Editing a minibinder against a Streptomyces Imm-5-like protein

The target is an Imm-5-like domain-containing protein from Streptomyces, or possibly one domain of it: MLGRPAVDAVHPRWLRQRHHAVRTDTTDQLDRKVTPPAANGQRVQGRSSTACLRVRCPRSSVSSTPATICNLSPPSRPKLPCLLAVHAMVEDGLMAGDESEIALSKQDLREITAFAAACAEVVLAVFEADQPDDSRPRDAIGAAWEFARGGERGKYLRDTAWQALKAAKSADTAAAREAARAAMSAAGAAYLHPLAKATQVKHILGAGAHAARAAELVAGHSPDVGAEHVERAVHRATPVVVEVLKRFPAAPDGGGRVGELIRMLDADIRSLTLPK

The starting design is a 93-residue minibinder: MSRLERIYLSFAERLANAEDPERVVREILRELERELARLDDDGDGDSEQEMALIKFFLQDALDSEDSRSFDRQEIVALLRDAAIFVARAASDS

Structure prediction before any mutation:
């Protein structure tokens, strides 16, 4: 078998530790510390709010609070946000006091990114069956996991998200395109911006929605398969994911079927019961 | 040439020729925010997702604390790639 340098070069170190990156959504031992979210303001826009029940992980456990919080804002107190961030807020008509900056620590971002990466992994095989020589979606998911596990948000992570988008554009089937977009969304989740805008919800939930859509397409456009994948993703949500999501407005209208899947995820995750 | 292709090429040209590239990137970010709202209203989720990713990269380039310096040519290339993707999608329709 002739080794291809490109194939070997695209197997990053996280792939060698693929004990959890390639597996389906099997239970993670760390989730023993996850507490199912409590109800809250689910009740989304006339959608059913009766789904607020305690969709618990079978092994819910006390949420870890956290330790070292890396703020994305400048160090020390919030006297003065980063000058660039202040300019962006003011020039966009978003006064810091008007929409208020969302509290969003680096640990929050790592948890969101882990959630998105786990969702995207579910359908990575759909892309790889279509494009067996294209590792870009796998690389994006791997880079997302590196950040989630303590790595830094840098040029490589950004570049893998962009390359996963290019992979989606090159895929031959709609299902593979959606799987690659899930991988893109997983890497992009690390860049969730702390502004109170509904469009930010797409960055939390996009990987799950695209993964559910990929699964629907494999199953011949079965909405029941999509709903099943949404339910599994909801069961992956940790208390941190629920709490972060609640800091943002509800998911926006529109967006076709992926938009519907985002709104389903949004409603169900917000409805999870958290311990007091 | 589609509206989105024109927009991305215009951004790339303005940045490539800018006397103050960081100011032009901030102007582009404001325009991207308005275009994202328009794409959301139109229900063009693929284009919205792509533009949102571009916006994140530009924000990261301006806000980086790790000395990863602003690279005008990299951002120009990114914007030109975006225009190509939009043009290709239009041809495939």
């Amino acid at each position: 078998m002739l080794g291809r340098p490109a194939v070997d070069a695209v197997h990053p170190r996280w792939l060698r530790q693929r004990h959890h990156a390639v597996r389906t959504d099997t239970t993670d031992q760390l989730d023993r510390k996850v507490t199912p979210p409590a109800a809250n303001g689910q009740r989304v826009q006339g959608r059913s709010s009766t789904a607020c029940l305690r969709v618990r992980c079978p092994r819910s456990s006390v949420s870890s609070t956290p330790a070292t919080i890396c703020n994305l804002s400048p160090p020390s107190r919030p006297k003065l946000p980063c000058l660039l961030a202040v300019h962006a807020m003011v020039e966009d008509g978003l006064m810091a006091g008007d929409e208020s900056e969302i509290a969003l620590s680096k640990q929050d971002l790592r948890e969101i990114t882990a959630f998105a990466a786990a969702c995207a992994e579910v359908v990575l095989a759909v892309f790889e069956a279509d494009q067996p020589d294209d590792s870009r979606p796998r690389d994006a998911i791997g880079a997302a996991w590196e950040f989630a596990r303590g790595g830094e948000r840098g040029k490589y992570l950004r570049d893998t998200a962009w390359q996963a988008l290019k992979a989606a554009k090159s895929a031959d089937t709609a299902a593979a395109r959606e799987a690659a977009r899930a991988a893109m969304s997983a890497a992009g989740a690390a860049y969730l911006h702390p502004l109170a805008k509904a469009t930010q919800v797409k960055h939390i939930l996009g990987a799950g929605a695209h993964a559910a859509r990929a699964a629907e397409l494999v199953a011949g456009h079965s909405p029941d398969v999509g709903a099943e994948h949404v339910e599994r993703a909801v069961h992956r949500a940790t208390p941190v994911v629920v709490e972060v999501l609640k800091r943002f407005p509800a998911a926006p209208d529109g967006g076709g079927r992926v938009g519907e899947l985002i709104r389903m995820l949004d409603a169900d995750i917000r409805s999870l019961t958290l311990p007091k | 040439m589609s509206r989105l292709e024109r927009i991305y090429l215009s951004f790339a040209e303005r940045l490539a020729n800018a006397e103050d590239p960081e100011r032009v990137v901030r102007e582009i970010l404001r325009e991207l925010e308005r275009e994202l709202a328009r794409l959301d209203d139109d229900g063009d989720g693929d284009s919205e997702q792509e533009m949102a990713l571009i916006k994140f990269f530009l924000q990261d380039a301006l806000d980086s604390e790790d000395s990863r310096s602003f690279d005008r040519q990299e951002i120009v290339a990114l914007l030109r790639d975006a225009a190509i993707f939009v043009a290709r999608a239009a041809s495939d329709s």

The site on the target is mostly helical. Trp162, Leu165, Met184 and Tyr191 offer nonpolar surface, bordered by positive residues such as Lys169 and Arg181 and by a loop carrying His193. The binder meets it mainly with its third and fourth helices.

All structures and binding effects here are model predictions, so experiments might show something different. Each variant edits the best binder so far, called the baseline.

The first variant puts leucine in place of Gln59 and arginine in place of Asp63, third-helix residues that touch the target's His193 and Leu84, respectively. In this binder, the pair is predicted to boost binding, and both edits enter the baseline. Leu59 stays against His193 as the binder shifts, while Arg63 lands near the target's like-charged Arg153. These contacts don't readily explain the gain, and neither edit can claim it alone.

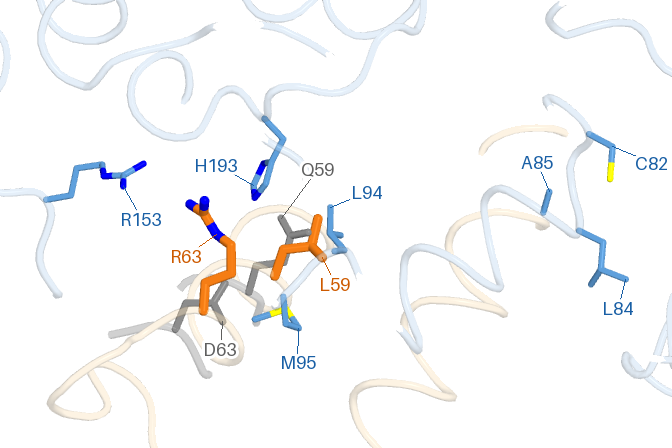
Leucine in place of Gln59 and arginine in place of Asp63, with old side chains gray, new ones orange, and target residues including Leu84, Arg153 and His193 blue. Here and below, any dashes link polar atoms that lie close in one sampled model; a bond that most other predictions lack is treated as absent in the text.

Next comes tyrosine in place of Glu50, which rests on the target's Leu165 and forms salt bridges with Lys169 and Arg181. Compared with the baseline, this edit is predicted to reduce affinity sharply, and it is dropped. No reliable bound arrangement emerges. Plausibly, a bulky neutral ring cannot stand in for a carboxylate between positive charges.

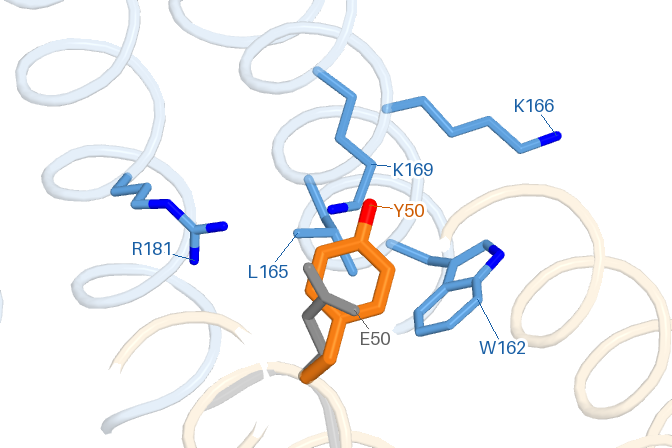
Tyrosine in place of Glu50, overlaid on the earlier pose near target Leu165, Lys169 and Arg181.

Another variant combines threonine in place of Leu59, beside the target's His193, with isoleucine in place of Glu74, a fourth-helix residue paired with the target's Lys155. One would expect it to bind far more weakly, so the baseline stands. Its placement on the target is uncertain, and the cause could be lost nonpolar contact, the lost salt bridge or both.

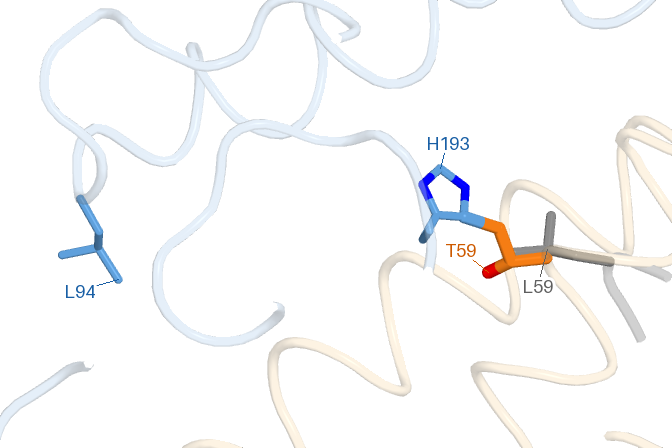
Threonine in place of Leu59, near target Leu94 and His193.

Now take alanine in place of Leu53 and glycine in place of Leu62. Leu53 nestles among the target's Ala161, Trp162 and Met184, while Leu62 has no lasting target contact. With these edits, the complex is predicted to be much less stable, and neither is kept. The binder cannot be placed with confidence. Alanine may leave a hydrophobic gap, and glycine may loosen the third helix.

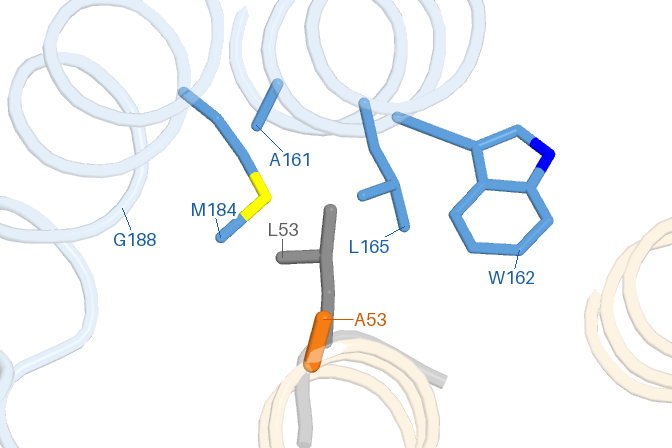
Alanine in place of Leu53, near target Ala161, Trp162 and Met184.

On the same helix, glutamine goes in place of Phe56, whose ring lies against the target's Tyr191 and His203. The prediction is a much tighter binder, which becomes the baseline. Gln56 still touches His203 and adds hydrogen bonds to the target's Gln200 and Tyr191 backbone, while its own backbone bonds to His193. In the adjusted pose, binder Leu59 also reaches target Leu195. An amide probably satisfies polar groups that a phenyl ring could only cover.

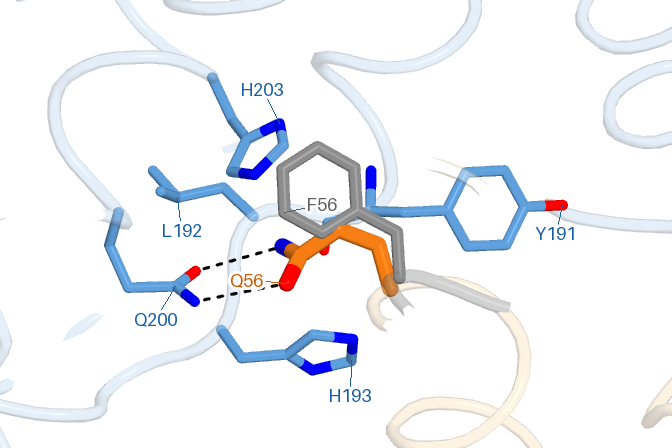
Glutamine in place of Phe56, near target Tyr191, His193, Gln200 and His203, with the old binder overlaid on the new pose.

Threonine in place of Leu59 now returns alone, replacing a side chain that touches the target's His193 and Leu195. In this binder, it greatly reduces predicted binding, so leucine stays. Thr59 reaches His193 but not Leu195, and binder Gln56 loses its backbone hydrogen bond. This loop seems to suit a longer, more hydrophobic side chain.

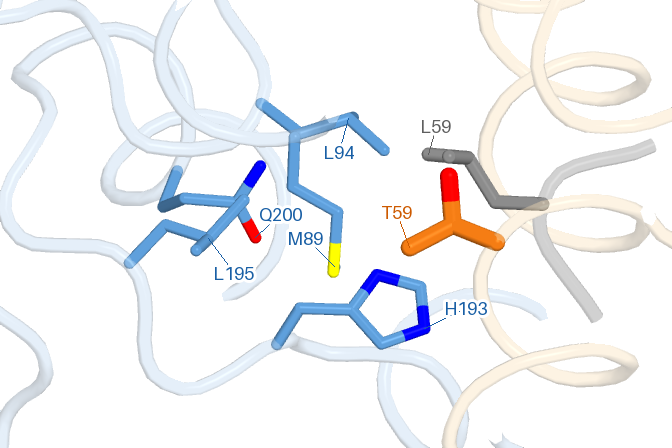
Threonine in place of Leu59, near target His193, Leu195 and Gln200.

Aspartate in place of Glu48 shortens a side chain that forms a salt bridge with the target's Lys202. The edit is predicted to roughly preserve affinity, and the baseline is unchanged. Asp48 loses the bridge, while binder Glu33 gains one with target Lys197. Either the original pairing matters little or the new one compensates.

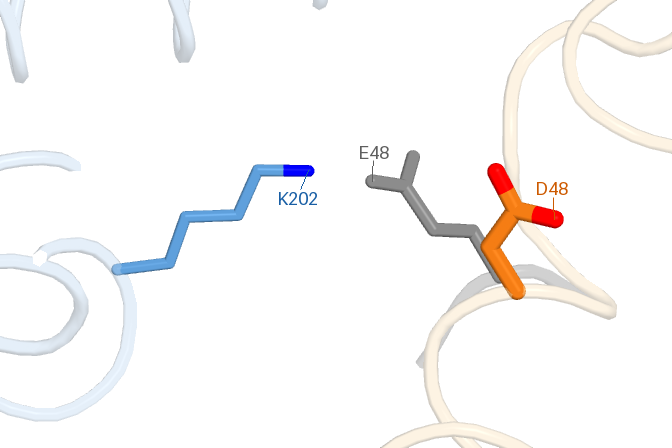
Aspartate in place of Glu48, with target Lys202.

The next variant has glutamine in place of Asp42, which grazes the target's Gly256 from the second helix, and threonine in place of Gln49, which touches the target's Met184. One would expect it to bind about as tightly as the baseline, and it is set aside. Gln42 finds no consistent partner. Thr49 keeps the Met184 contact and hydrogen-bonds to target Arg181, suggesting that a smaller polar residue can serve here.

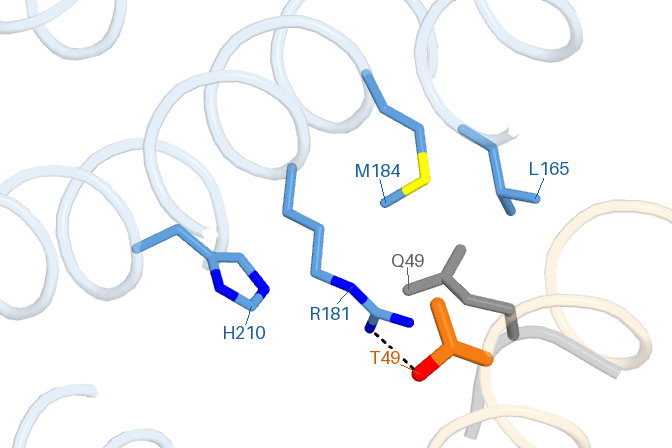
Threonine in place of Gln49, near target Arg181, Met184 and His210.

Valine in place of Arg63 changes a residue that now pairs with the target's Glu101 and leans on His193 and Pro194. With this edit, the modelled complex is about as stable as before, and arginine stays. Val63 meets the target's Ala85 and Met89 instead, perhaps trading a charge pair for nonpolar contact of similar worth.

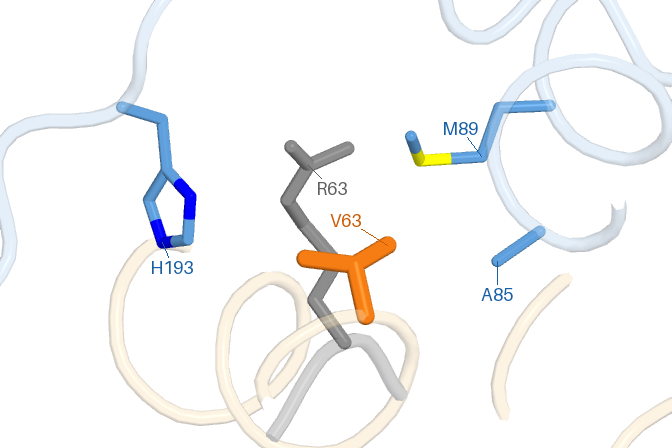
Valine in place of Arg63, near target Ala85, Met89 and His193, with the old binder overlaid.

Consider valine in place of Gln56 together with isoleucine in place of Leu59. The glutamine hydrogen-bonds with the target's Tyr191, His193 and Gln200, and the leucine touches His193 and Leu195. The predicted result is a looser binder, which is not kept. It sits in a different pose, retaining contact with target His203 and His193 but lacking the hydrogen bonds and the Leu195 contact. Either edit could be responsible.

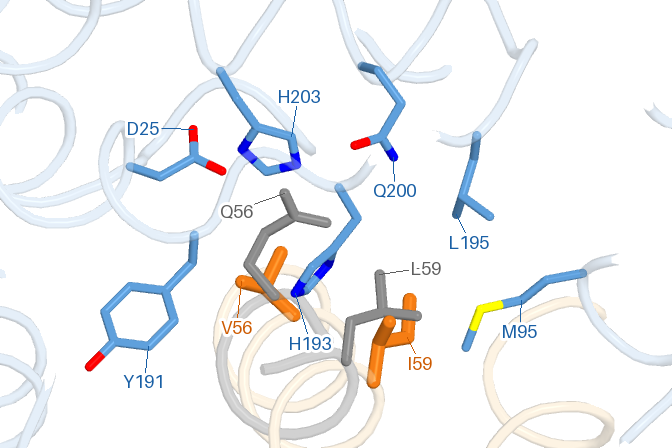
Valine in place of Gln56 and isoleucine in place of Leu59, near target His193, Leu195, Gln200 and His203.

Lysine in place of Glu22, a second-helix residue with no regular target partner, comes with phenylalanine in place of Gln49, beside the target's Met184. In this binder, the pair strongly reduces predicted binding and is discarded. Lys22 stays unengaged, while Phe49 touches target Leu165, Arg181, Met184 and Leu165's more distant neighbor in sequence, His210. The ring may push the binder out of position, since its Leu59 leaves target Leu195, though the charge reversal could also contribute.

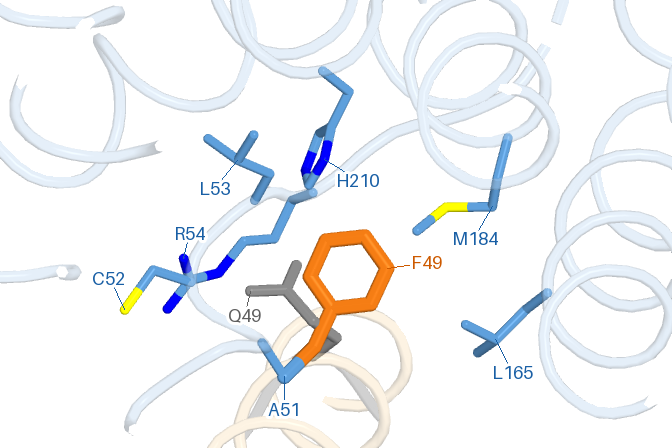
Phenylalanine in place of Gln49, near target Leu165, Met184 and His210, with the old binder overlaid.

In a binder loop, asparagine goes in place of Arg68, which makes a salt bridge to the target's Glu152 and a backbone hydrogen bond to Arg158. This is predicted to leave affinity about level, and the baseline holds. Asn68 makes no lasting target contact, so those interactions appear dispensable.

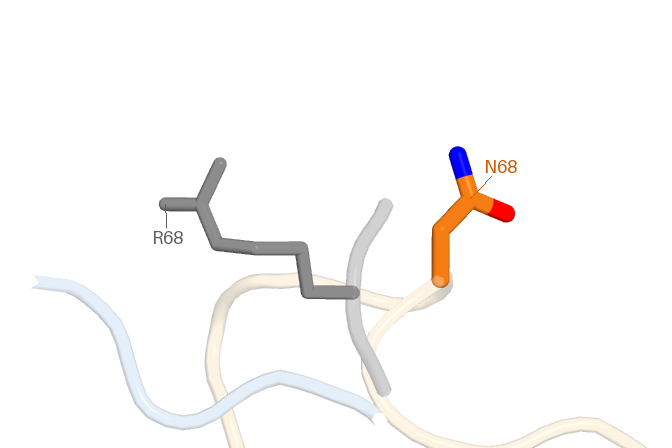
Asparagine in place of Arg68, with the old binder overlaid and no target residue close enough to draw.

Another pairing puts tyrosine in place of Arg63, the partner of target Glu101, and lysine in place of Ala82, which faces target Trp162 from the fourth helix. One would expect much weaker binding, and both edits are dropped. Tyr63 touches the same target residues as the tolerated valine did. Lys82 still meets Trp162, but binder Asp81 loses its hydrogen bond to that tryptophan. Crowding by lysine is a reasonable suspicion, although tyrosine's bulk is not ruled out.

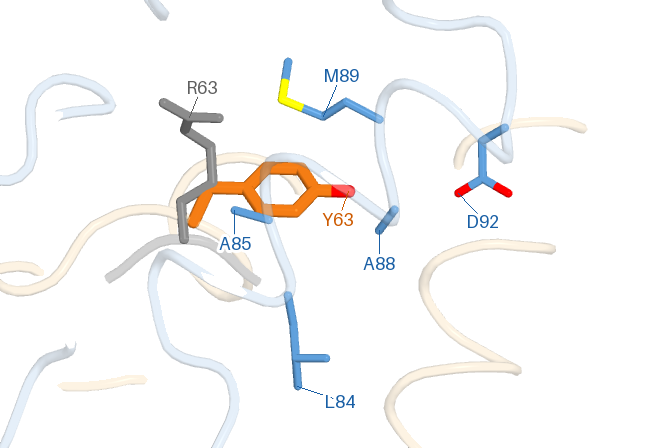
Tyrosine in place of Arg63, near target Ala85 and Met89, with the old binder overlaid.

Back in the loop, methionine goes in place of Phe70, which lies against the target's Arg158. With this edit, the complex is predicted to be more stable, and the variant becomes the baseline. Met70 keeps that contact, while binder Asp40 and Gln49 gain hydrogen bonds to the target's Gly255 backbone and Arg181, respectively. The flexible side chain may let the whole binder settle more comfortably.

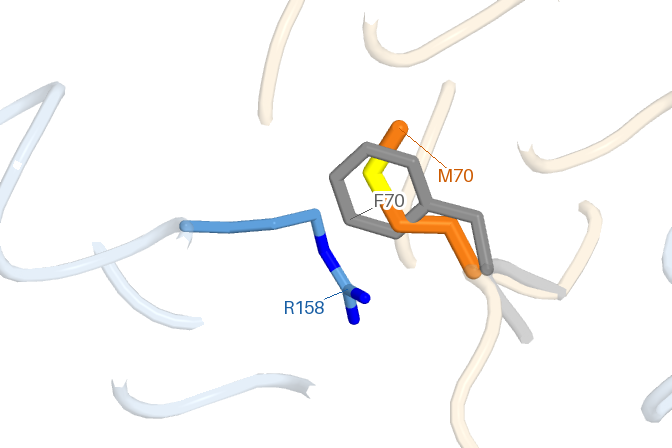
Methionine in place of Phe70, beside target Arg158, with the old binder overlaid.

Phenylalanine in place of Gly45 adds a ring early in the third helix, where glycine has no persistent target contact. Predicted binding is on par with the baseline, so glycine stays. Phe45 reaches the target's Gly255 and Gly256, which probably offer too shallow a surface to reward it.

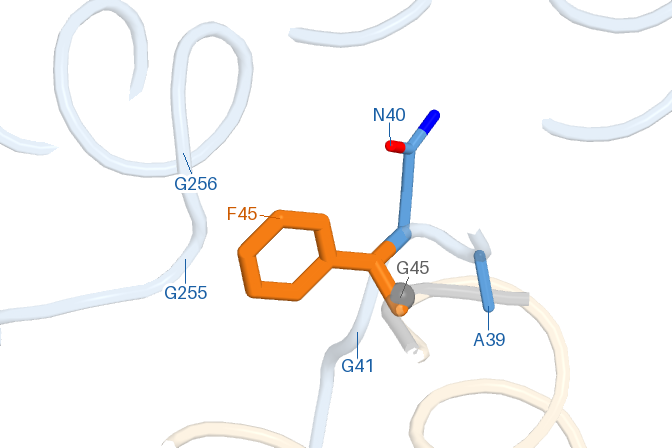
Phenylalanine in place of Gly45, near target Gly255 and Gly256, with the old binder overlaid.

Glutamate in place of Gln49 puts a charge on a residue now hydrogen-bonded to the target's Arg181, Ser185 and His210. In this binder, it hardly alters predicted binding and is not adopted. Glu49 forms a salt bridge with Arg181 and keeps the His210 bond but loses Ser185, apparently an even exchange.

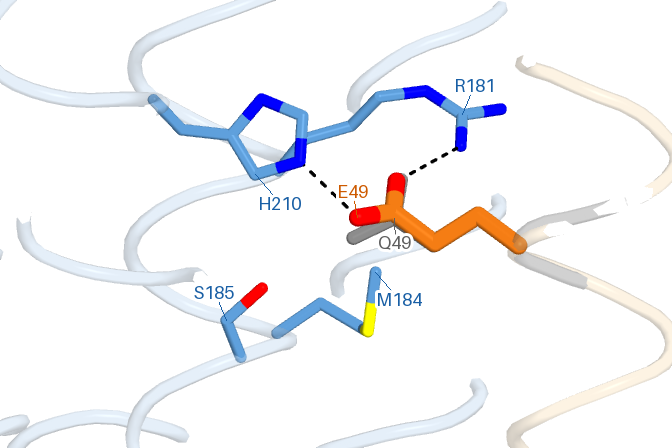
Glutamate in place of Gln49, near target Arg181, Ser185 and His210, with the old binder overlaid.

Nearby, glutamine goes in place of Asp46, which forms a salt bridge with the target's Arg181. This edit is predicted to keep affinity about the same, and aspartate stays. Gln46 instead touches target Lys169 and hydrogen-bonds to the Leu165 backbone, which may offset the lost bridge.

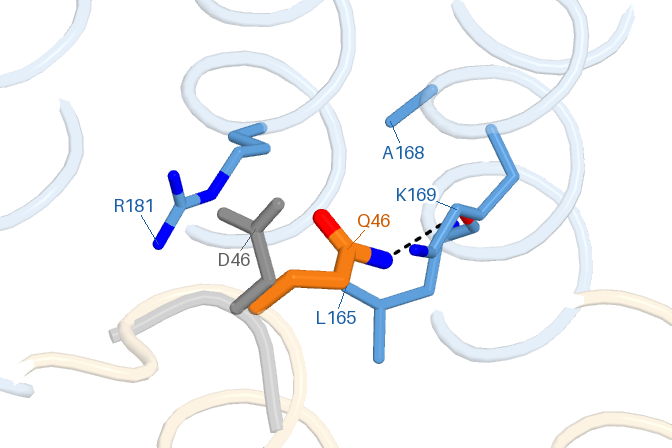
Glutamine in place of Asp46, near target Leu165, Lys169 and Arg181, with the old binder overlaid.

The best design overall carries glutamine in place of Phe56, leucine in place of Gln59, arginine in place of Asp63 and methionine in place of Phe70. It is predicted to bind far better than the starting design, with a confidently modelled interface.

Its sequence is: MSRLERIYLSFAERLANAEDPERVVREILRELERELARLDDDGDGDSEQEMALIKQFLLDALRSEDSRSMDRQEIVALLRDAAIFVARAASDS

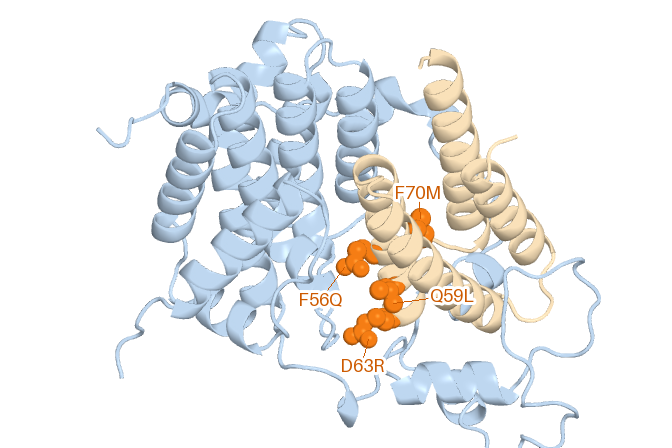
The final complex, with the target pale blue, the binder pale orange and side chains that differ from the start as orange spheres.

The predictions favor a binder whose third helix matches the target's mixed chemistry. The clearest preferences are glutamate at 50 facing target Arg181, a hydrogen-bonding glutamine at 56 beside target Tyr191 and Gln200, and leucine at 59 against target His193 and Leu195. In the binder's loop, methionine at 70 is favored over phenylalanine. Nonpolar Leu53 and small Ala82 look worth keeping against target Trp162, though that evidence comes only from paired edits.

The predictions allow more freedom at binder positions 45, 46, 48, 63 and 68, and accept several polar side chains at 49. They argue against tyrosine at 50 and threonine at 59 and, less certainly, against a large ring at 49, valine at 56, glycine at 62 or lysine at 82. Across this site, they favor side chains that suit their neighbors in size and polarity over those that simply add contacts.